Changing a minibinder against a bacterial DUF5615 protein

The starting design is a 76-residue minibinder that lays two helices, and part of the loop between them, against a bacterial DUF5615 domain-containing protein. The structures and binding effects described here may be plausible, but all are computed and none is measured.

Target: MKVYLDEDLSPVLAGLLRNHGIDATTAQDVGNVQLEDRAQLAYAAREGRAIVTANVIDFIALAHGAIATNTEHAGIVLVPSSFRGDEFHAIADAIFQALKPYRGGLHGLVLYLRRE

Starting binder: QERSEEKLVVEFFRAASELFRRIMRRPRRRGDFDDEEVREFIEALRLFQRALRRLRELRERRGRRGGDGGRRRRQQ

A model of the two together, with the target as the first chain:
Amino acid sequence: MKVYLDEDLSPVLAGLLRNHGIDATTAQDVGNVQLEDRAQLAYAAREGRAIVTANVIDFIALAHGAIATNTEHAGIVLVPSSFRGDEFHAIADAIFQALKPYRGGLHGLVLYLRRE
Amino acid sequence: QERSEEKLVVEFFRAASELFRRIMRRPRRRGDFDDEEVREFIEALRLFQRALRRLRELRERRGRRGGDGGRRRRQQ
């Protein structure tokens, strides 16, 4: 499973995801920290990566727009605001569990994480 | 005479878009945004996506299964 963490998520989370066997990249890794949300989603889609983000409302709006315009992406994983920003292990566990049913990829699905 | 399935998909899309716009008008970073409201909207997005996929399937079947096969066999 391949994911792309937007700039608002700590690079520490990427390391924890890699320990779960998830192929994680970050906006920092690829020099994308200045891209707007639409460009972040487009980059992740081109790389075949589900985007992971805490910017819930803006990415829901982007998901709706993509469906309405028939624009494909590789999935969106939303981190609820109920997770504190320093709960890296809890967030990584939630991502791992959310992705387990989707070994072939999300194929444009939107997931809203649950606490484990 | 319009196909009732296509009208149903269009009406569902209109309803789902209206619900989504209602959620989008909520201010960012307001502490009262309910997880249940987010999950309901994500479910609405899934239904909308499924409806569009079904519409594509119906159009593909109509476009691909018109009687081309029968005419080609008769000319051979």
């Amino acid at each position: 499973m391949k994911v792309y963490l937007d700039e608002d998520l700590s690079p520490v989370l990427a390391g924890l995801l890699r320990n779960h066997g998830i192929d994680a990249t970050t906006a920092q890794d690829v020099g994308n920290v200045q891209l707007e949300d639409r460009a972040q989603l487009a980059y992740a889609a081109r790389e075949g990566r589900a985007i992971v983000t805490a910017n819930v409302i803006d990415f829901i709006a982007l998901a709706h727009g993509a469906i309405a315009t028939n624009t494909e992406h590789a999935g969106i994983v939303l981190v609820p605001s109920s997770f504190r920003g320093d709960e890296f292990h809890a967030i990584a566990d939630a991502i791992f569990q959310a992705l387990k049913p989707y070994r072939g990829g999300l194929h444009g699905l939107v997931l809203y994480l649950r606490r484990e | 005479q319009e196909r009732s399935e296509e009208k149903l998909v269009v009406e569902f899309f209109r309803a789902a878009s209206e619900l989504f716009r209602r959620i989008m008008r909520r201010p960012r970073r307001r502490g009262d945004f309910d997880d249940e409201e987010v999950r309901e909207f994500i479910e609405a997005l899934r239904l909308f996506q499924r409806a569009l996929r079904r519409l594509r399937e119906l159009r593909e079947r109509r476009g691909r299964r018109g009687g081309d096969g029968g005419r080609r066999r008769r000319q051979q």

The binder's first helix brings F13, S17 and F20 to a helical face of the target that includes I60, H64 and A68, while its loop residue F33 rests on target I57. The second helix spans that face and a strand carrying target V110 and Y112. It has a hydrophobic middle, and its D35 and several arginines supply hydrogen bonds. Each round modifies the best design so far, called the parent, and is judged against it. Changes are always to the binder.

Round 1, F20→H/R39→Q, is predicted to be very harmful. In the parent, F20 lies against target I60 and H64, and R39 hydrogen bonds to the backbone of target Y112 and L113. The variant cannot be placed on the target with confidence. Histidine is more polar than phenylalanine and glutamine is shorter than arginine, so either could undermine the fit.

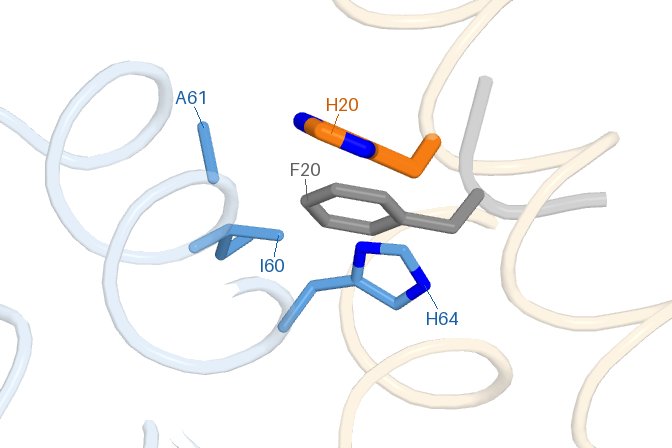
F20→H near target I60, A61 and H64, with the old side chain gray, the new one orange and target residues blue. These views use one predicted model apiece and draw its polar contacts as dashes; the text follows the consensus of the predictions, so the two can differ.

Round 2 makes L52→M, which is predicted to be helpful. On the second helix, leucine only grazes target I67, whereas methionine settles against it, probably because its longer, unbranched chain reaches farther. Binder F41, L45 and F48 also gain contacts with target I57, A63 and H64, respectively, although L45 leaves target I67 and binder R53 loses its hydrogen bond to the backbone of target H107. This design becomes the parent.

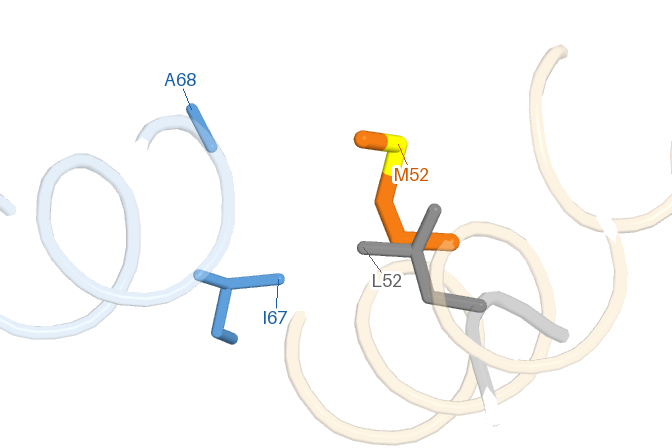
L52→M beside target I67 and A68.

In round 3, D35→E/Q49→R is predicted to be harmful. Both positions are on the second helix. E35 still touches target Y112 but lacks aspartate's hydrogen bond. R49 keeps glutamine's contact with target I67, reaches G108 and hydrogen bonds to the H107 backbone. Elsewhere, binder F41 and F48 lose touch with target I57 and A68. These mixed gains and losses do not clearly explain the decline, and the parent stays.

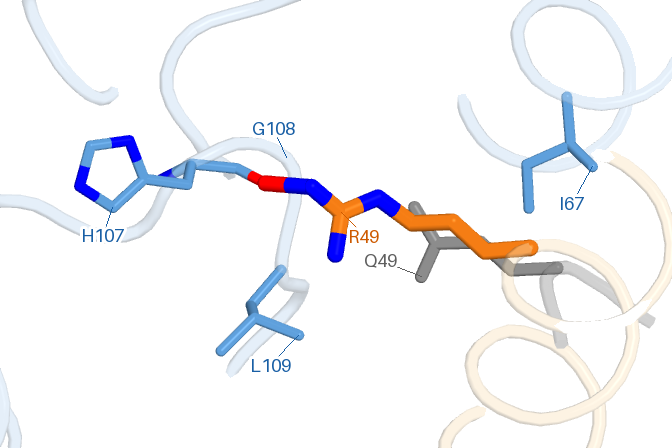
Q49→R with target I67, H107, G108 and L109.

Round 4 tries R21→F/Q49→R, a pair predicted to be very helpful. On the first helix, R21 has no stable partner, but F21 lies against target A61 and H64. R49 retains the contact with target I67 and adds hydrogen bonds to the backbone of H107 and G108. Binder S17 regains its bond to target H64, and binder F13 and L45 meet target I67, while some packing at target A68 and N70 is lost.

A ring plausibly suits the helical face, and a long hydrogen bond donor suits a loop's backbone oxygens. Neither change is tested alone, so the credit belongs to the pair. Both join M52 in the new parent.

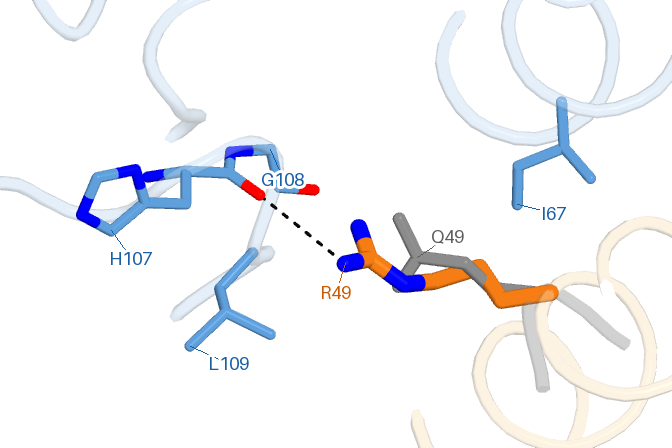
Q49→R next to target I67 and the loop from H107 to L109.

Round 5's M24→Y/R39→Q is predicted to be strongly harmful. M24, on the first helix, sits against target I57 and I60. Tyrosine trades these for contact with target A61 and hydrogen bonds to its backbone and to H64. Meanwhile, binder S17 loses its own bond to H64, and binder F13 leaves the target. Q39 keeps target Y112 but loses R114. The bulky tyrosine may displace the first helix, though the glutamine could also contribute.

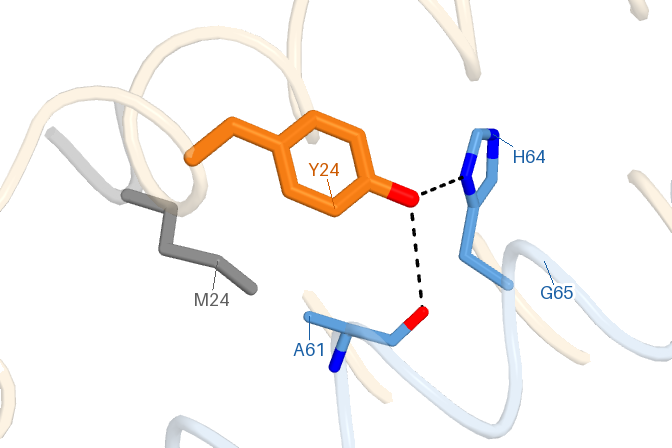
M24→Y near target A61, H64 and G65, with the old binder laid onto the new pose.

Round 6 tests D35→R alone, and it is predicted to be very harmful. The parent's aspartate touches and hydrogen bonds to target Y112, while the variant has no reliable placement. Arginine is much longer, and it adds positive charge where binder R39 already sits close to target R114. Either property might account for the result.

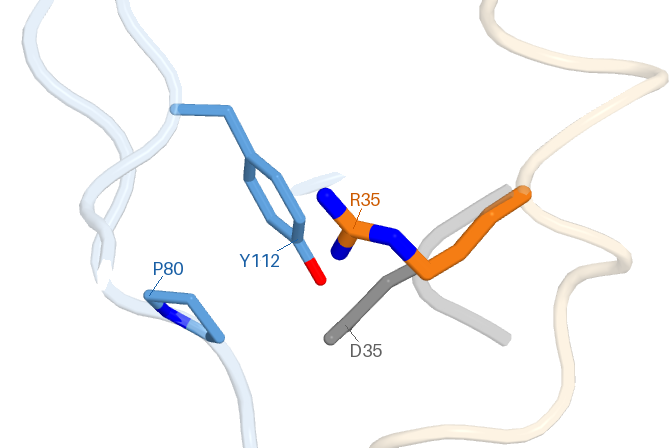
D35→R near target P80 and Y112, with the variant laid onto the parent's pose.

For round 7, D35→E/R39→E, the prediction is a large harmful effect. Locally, things look attractive: E35 preserves the hydrogen bond to target Y112, and E39 replaces a close approach of like charges with a salt bridge to target R114. Yet the first helix rearranges its contacts, gaining some while F13 loses target I67 and A68 and F20 loses target H64. Those losses may matter more. A new salt bridge does not guarantee a better interface.

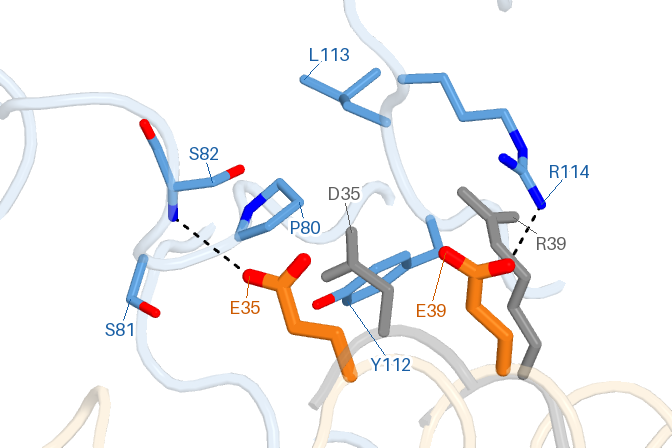
D35→E/R39→E among target residues including P80, Y112 and R114.

Round 8 introduces F13→Y/V38→Y and is predicted to be highly harmful. In the parent, F13 covers target I67 and A68, and V38 on the second helix fits against target V56 and Y112. No dependable arrangement emerges for the variant. An added hydroxyl at a nonpolar contact could be responsible, as could a large ring in valine's place.

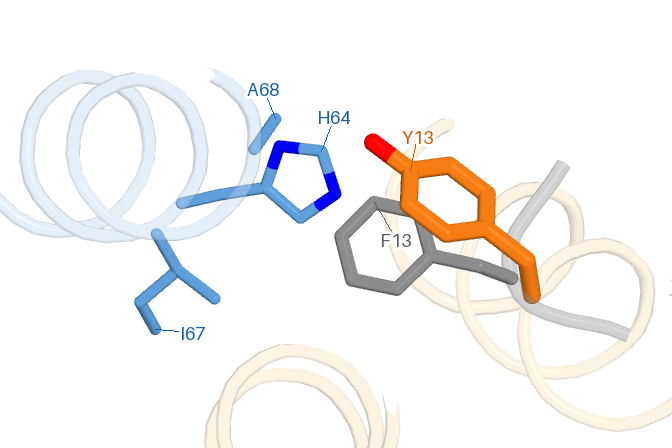
F13→Y by target H64, I67 and A68, with the variant overlaid on the parent's pose.

In round 9, S17→E/M24→Y is predicted to do substantial harm. The pair replaces the serine that hydrogen bonds to target H64 and the methionine lying on target I57 and I60. The resulting complex is too uncertain to read contacts from. Both replacements are larger, so crowding along the first helix is one possibility.

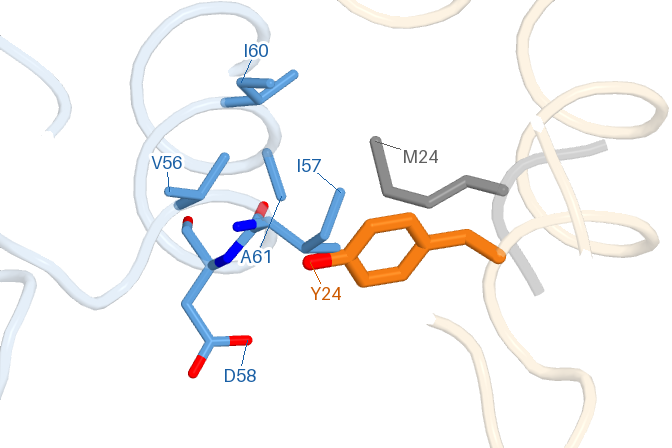
M24→Y near target I57, D58, I60 and A61, with the variant set on the parent's pose.

Round 10 changes the loop with F33→E, which is predicted to be very harmful. Phenylalanine rests on target I57, and with glutamate there the binder finds no convincing position. A carboxylate is a poor partner for isoleucine's hydrocarbon, which suggests that this modest-looking loop contact is an important hydrophobic anchor.

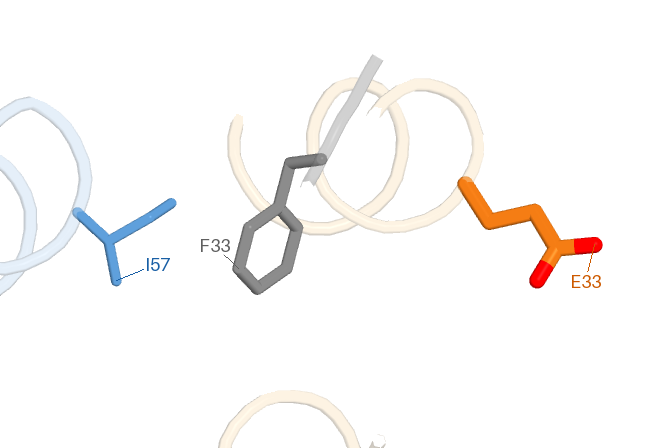
F33→E beside target I57, with the variant laid onto the parent's pose.

Round 11 takes S17→E by itself, and the change is predicted to be strongly harmful. Serine hydrogen bonds to target H64, whereas glutamate hardly brushes it. Its neighbors suffer too: binder F13 loses target I67 and A68, and binder F21 loses target A61. A small, neutral side chain probably lets this helix sit closer than a long, charged one does.

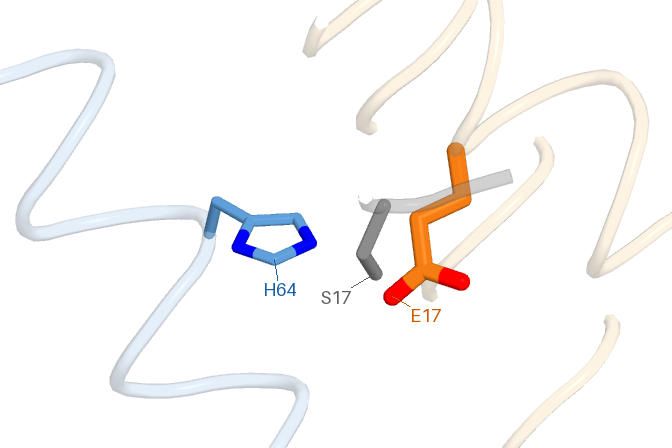
S17→E beside target H64.

Round 12 combines S17→E/F48→L and is predicted to be harmful. This time E17 does hydrogen bond to target H64, so that bond alone seems insufficient to replace serine. On the second helix, L48 keeps the contact with target I67 but lacks phenylalanine's reach to H64. Binder F13, F21 and M24 lose target A68, A61 and I57, respectively. The setback is milder than with S17→E alone, so leucine cannot simply be blamed.

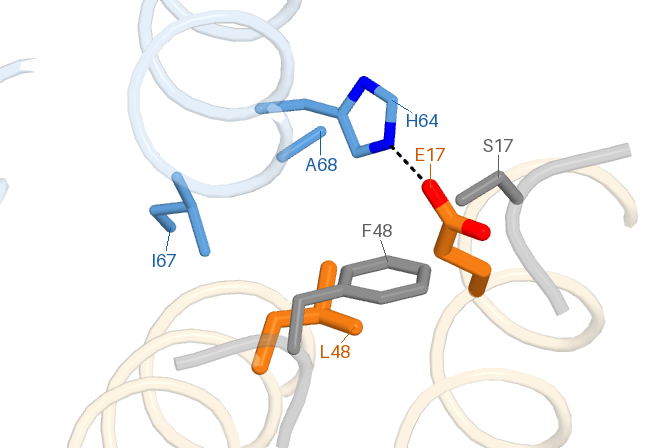
S17→E/F48→L with target H64, I67 and A68.

In round 13, P27→L/D35→E is predicted to be harmless, with no clear benefit. Neither proline nor leucine at loop position 27 holds a lasting contact with the target. E35 stays against target Y112 without the hydrogen bond, while binder M24 gains target A61 and binder R28 touches target I57 and forms a salt bridge with D58. Gains and losses may cancel, and the parent is retained.

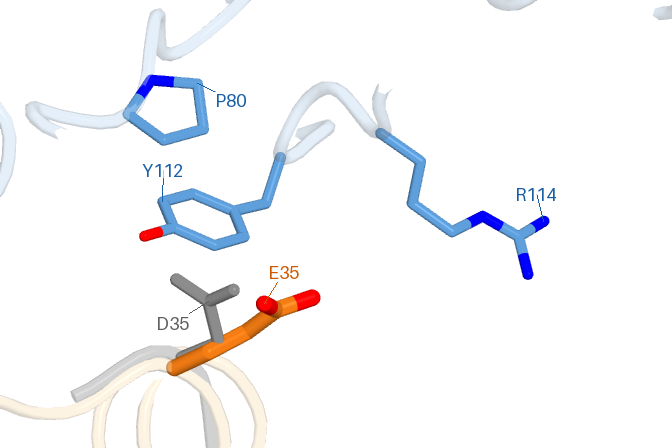
D35→E near target P80, Y112 and R114.

Round 14, M24→Y/F33→E, is predicted to be severely harmful. Both original side chains touch target I57, with methionine also reaching I60, and the variant has no trustworthy docking arrangement. Since F33→E does comparable damage alone, this round says little about the tyrosine.

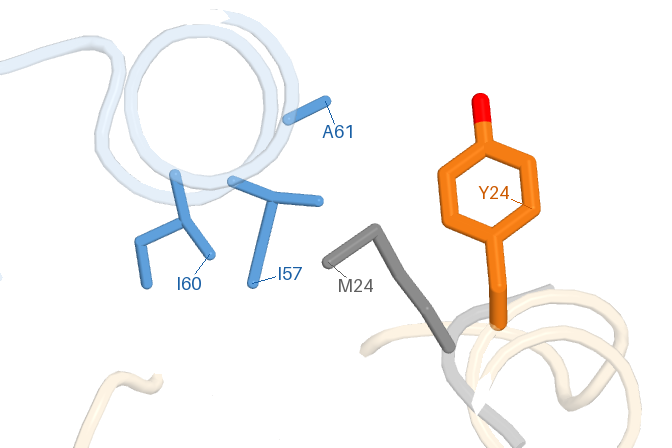
M24→Y by target I57, I60 and A61, with the variant overlaid on the parent's pose.

Round 15 brings M24→Y/R56→M, predicted to be very harmful. Besides replacing the methionine on target I57 and I60, it removes the second-helix arginine that hydrogen bonds to target N70. Where the variant sits is unresolved. Every design containing Y24 has fared badly, which casts suspicion on the tyrosine, although it always comes with another change.

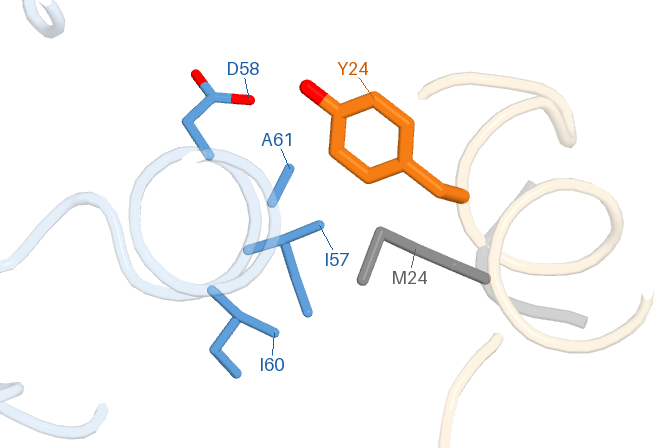
M24→Y with target I57, D58, I60 and A61, the variant placed on the parent's pose.

Round 16 makes the single change R49→Y, and a strongly harmful effect is predicted. Arginine lies along target I67 and hydrogen bonds to the backbone of H107 and G108. Tyrosine only skims I67 and makes neither bond. A rigid ring apparently cannot follow the path that a flexible side chain takes toward this loop.

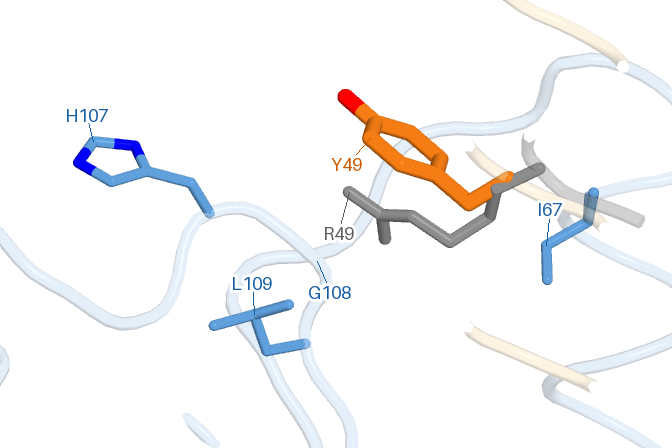
R49→Y near target I67, H107, G108 and L109.

In round 17, F13→R is predicted to be harmful. Phenylalanine covers target I67 and A68, but arginine finds no consistent partner. Binder F48 picks up target A68, yet binder F21 and M24 lose target A61 and I60, and binder R49 loses its bond to target G108. This nonpolar patch seems to prefer a plain hydrophobic ring, a reading that also fits the earlier design with tyrosine here.

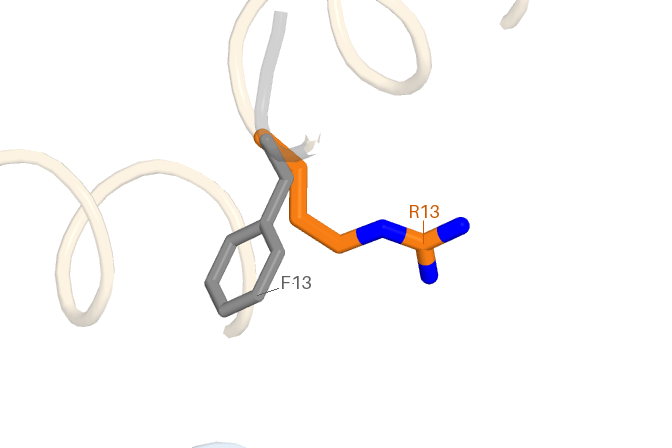
F13→R, with the old binder laid onto the new pose and no target residue near enough to draw.

Round 18 tries D35→E/R56→M, which is predicted to be harmless but no improvement. The new side chains touch target Y112 and N70, respectively, without the old hydrogen bonds. Binder I42 shifts from target V110 to I60 and L78, binder M52 gains target N70, and binder R49 loses its bond to target G108. The hydrogen bonds at positions 35 and 56 appear dispensable, perhaps because packing compensates. Neither change is carried forward.

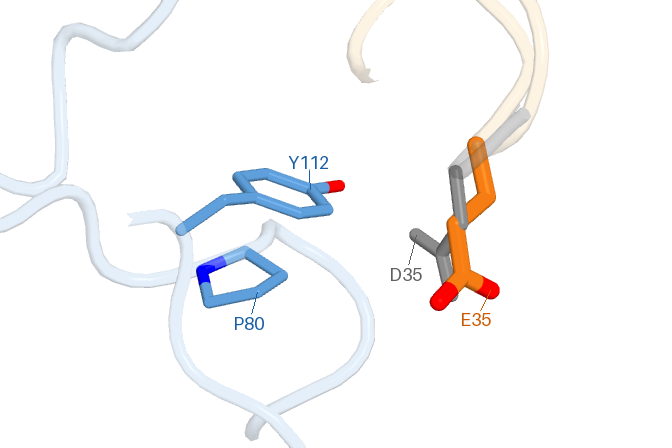
D35→E beside target P80 and Y112.

The best design overall is the one from round 4, carrying R21→F/Q49→R/L52→M. It is predicted to be far better than the starting design, and its interface is modelled with confidence.

Final binder: QERSEEKLVVEFFRAASELFFRIMRRPRRRGDFDDEEVREFIEALRLFRRAMRRLRELRERRGRRGGDGGRRRRQQ

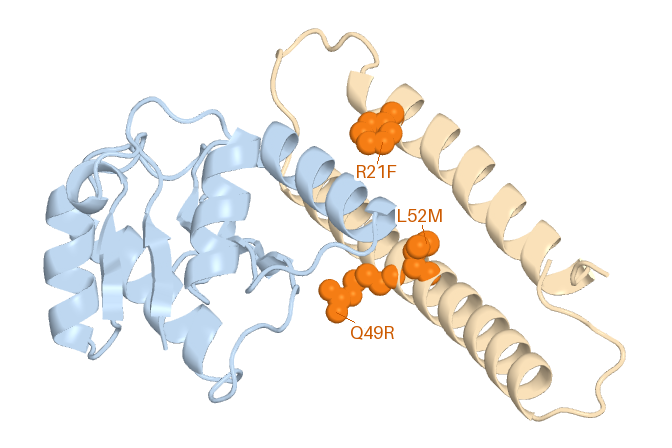
The whole final complex, with the target pale blue, the binder pale orange and the side chains that differ from the start as orange spheres.

The predictions favor a binder that covers the target's helical face, from I57 to A68, with hydrophobic side chains. Binder F13, F20, F21 and M24 do this from the first helix, F33 from the loop, and F41, L45, F48 and M52 from the second helix. Single changes support a nonpolar ring over a charged residue at 13 and 33, and methionine over leucine at 52. Amid these large groups, position 17 does best with a small serine facing target H64.

Along the target's strand and loops, the favored design places binder V38 and I42 against target Y112 and uses a flexible arginine at 49 to reach the backbone of target H107 and G108. Binder position 35 accepts aspartate and, in some combinations, glutamate, while 56 can accept methionine. The predictions argue against glutamate at 17 or 33, arginine at 13 or 35, and tyrosine at 49. Histidine at 20, tyrosine at 13, 24 or 38, and replacing R39 also look risky, though that evidence comes only from paired changes. Above all, they disfavor gaining a hydrogen bond or salt bridge at the expense of the first helix's hydrophobic fit.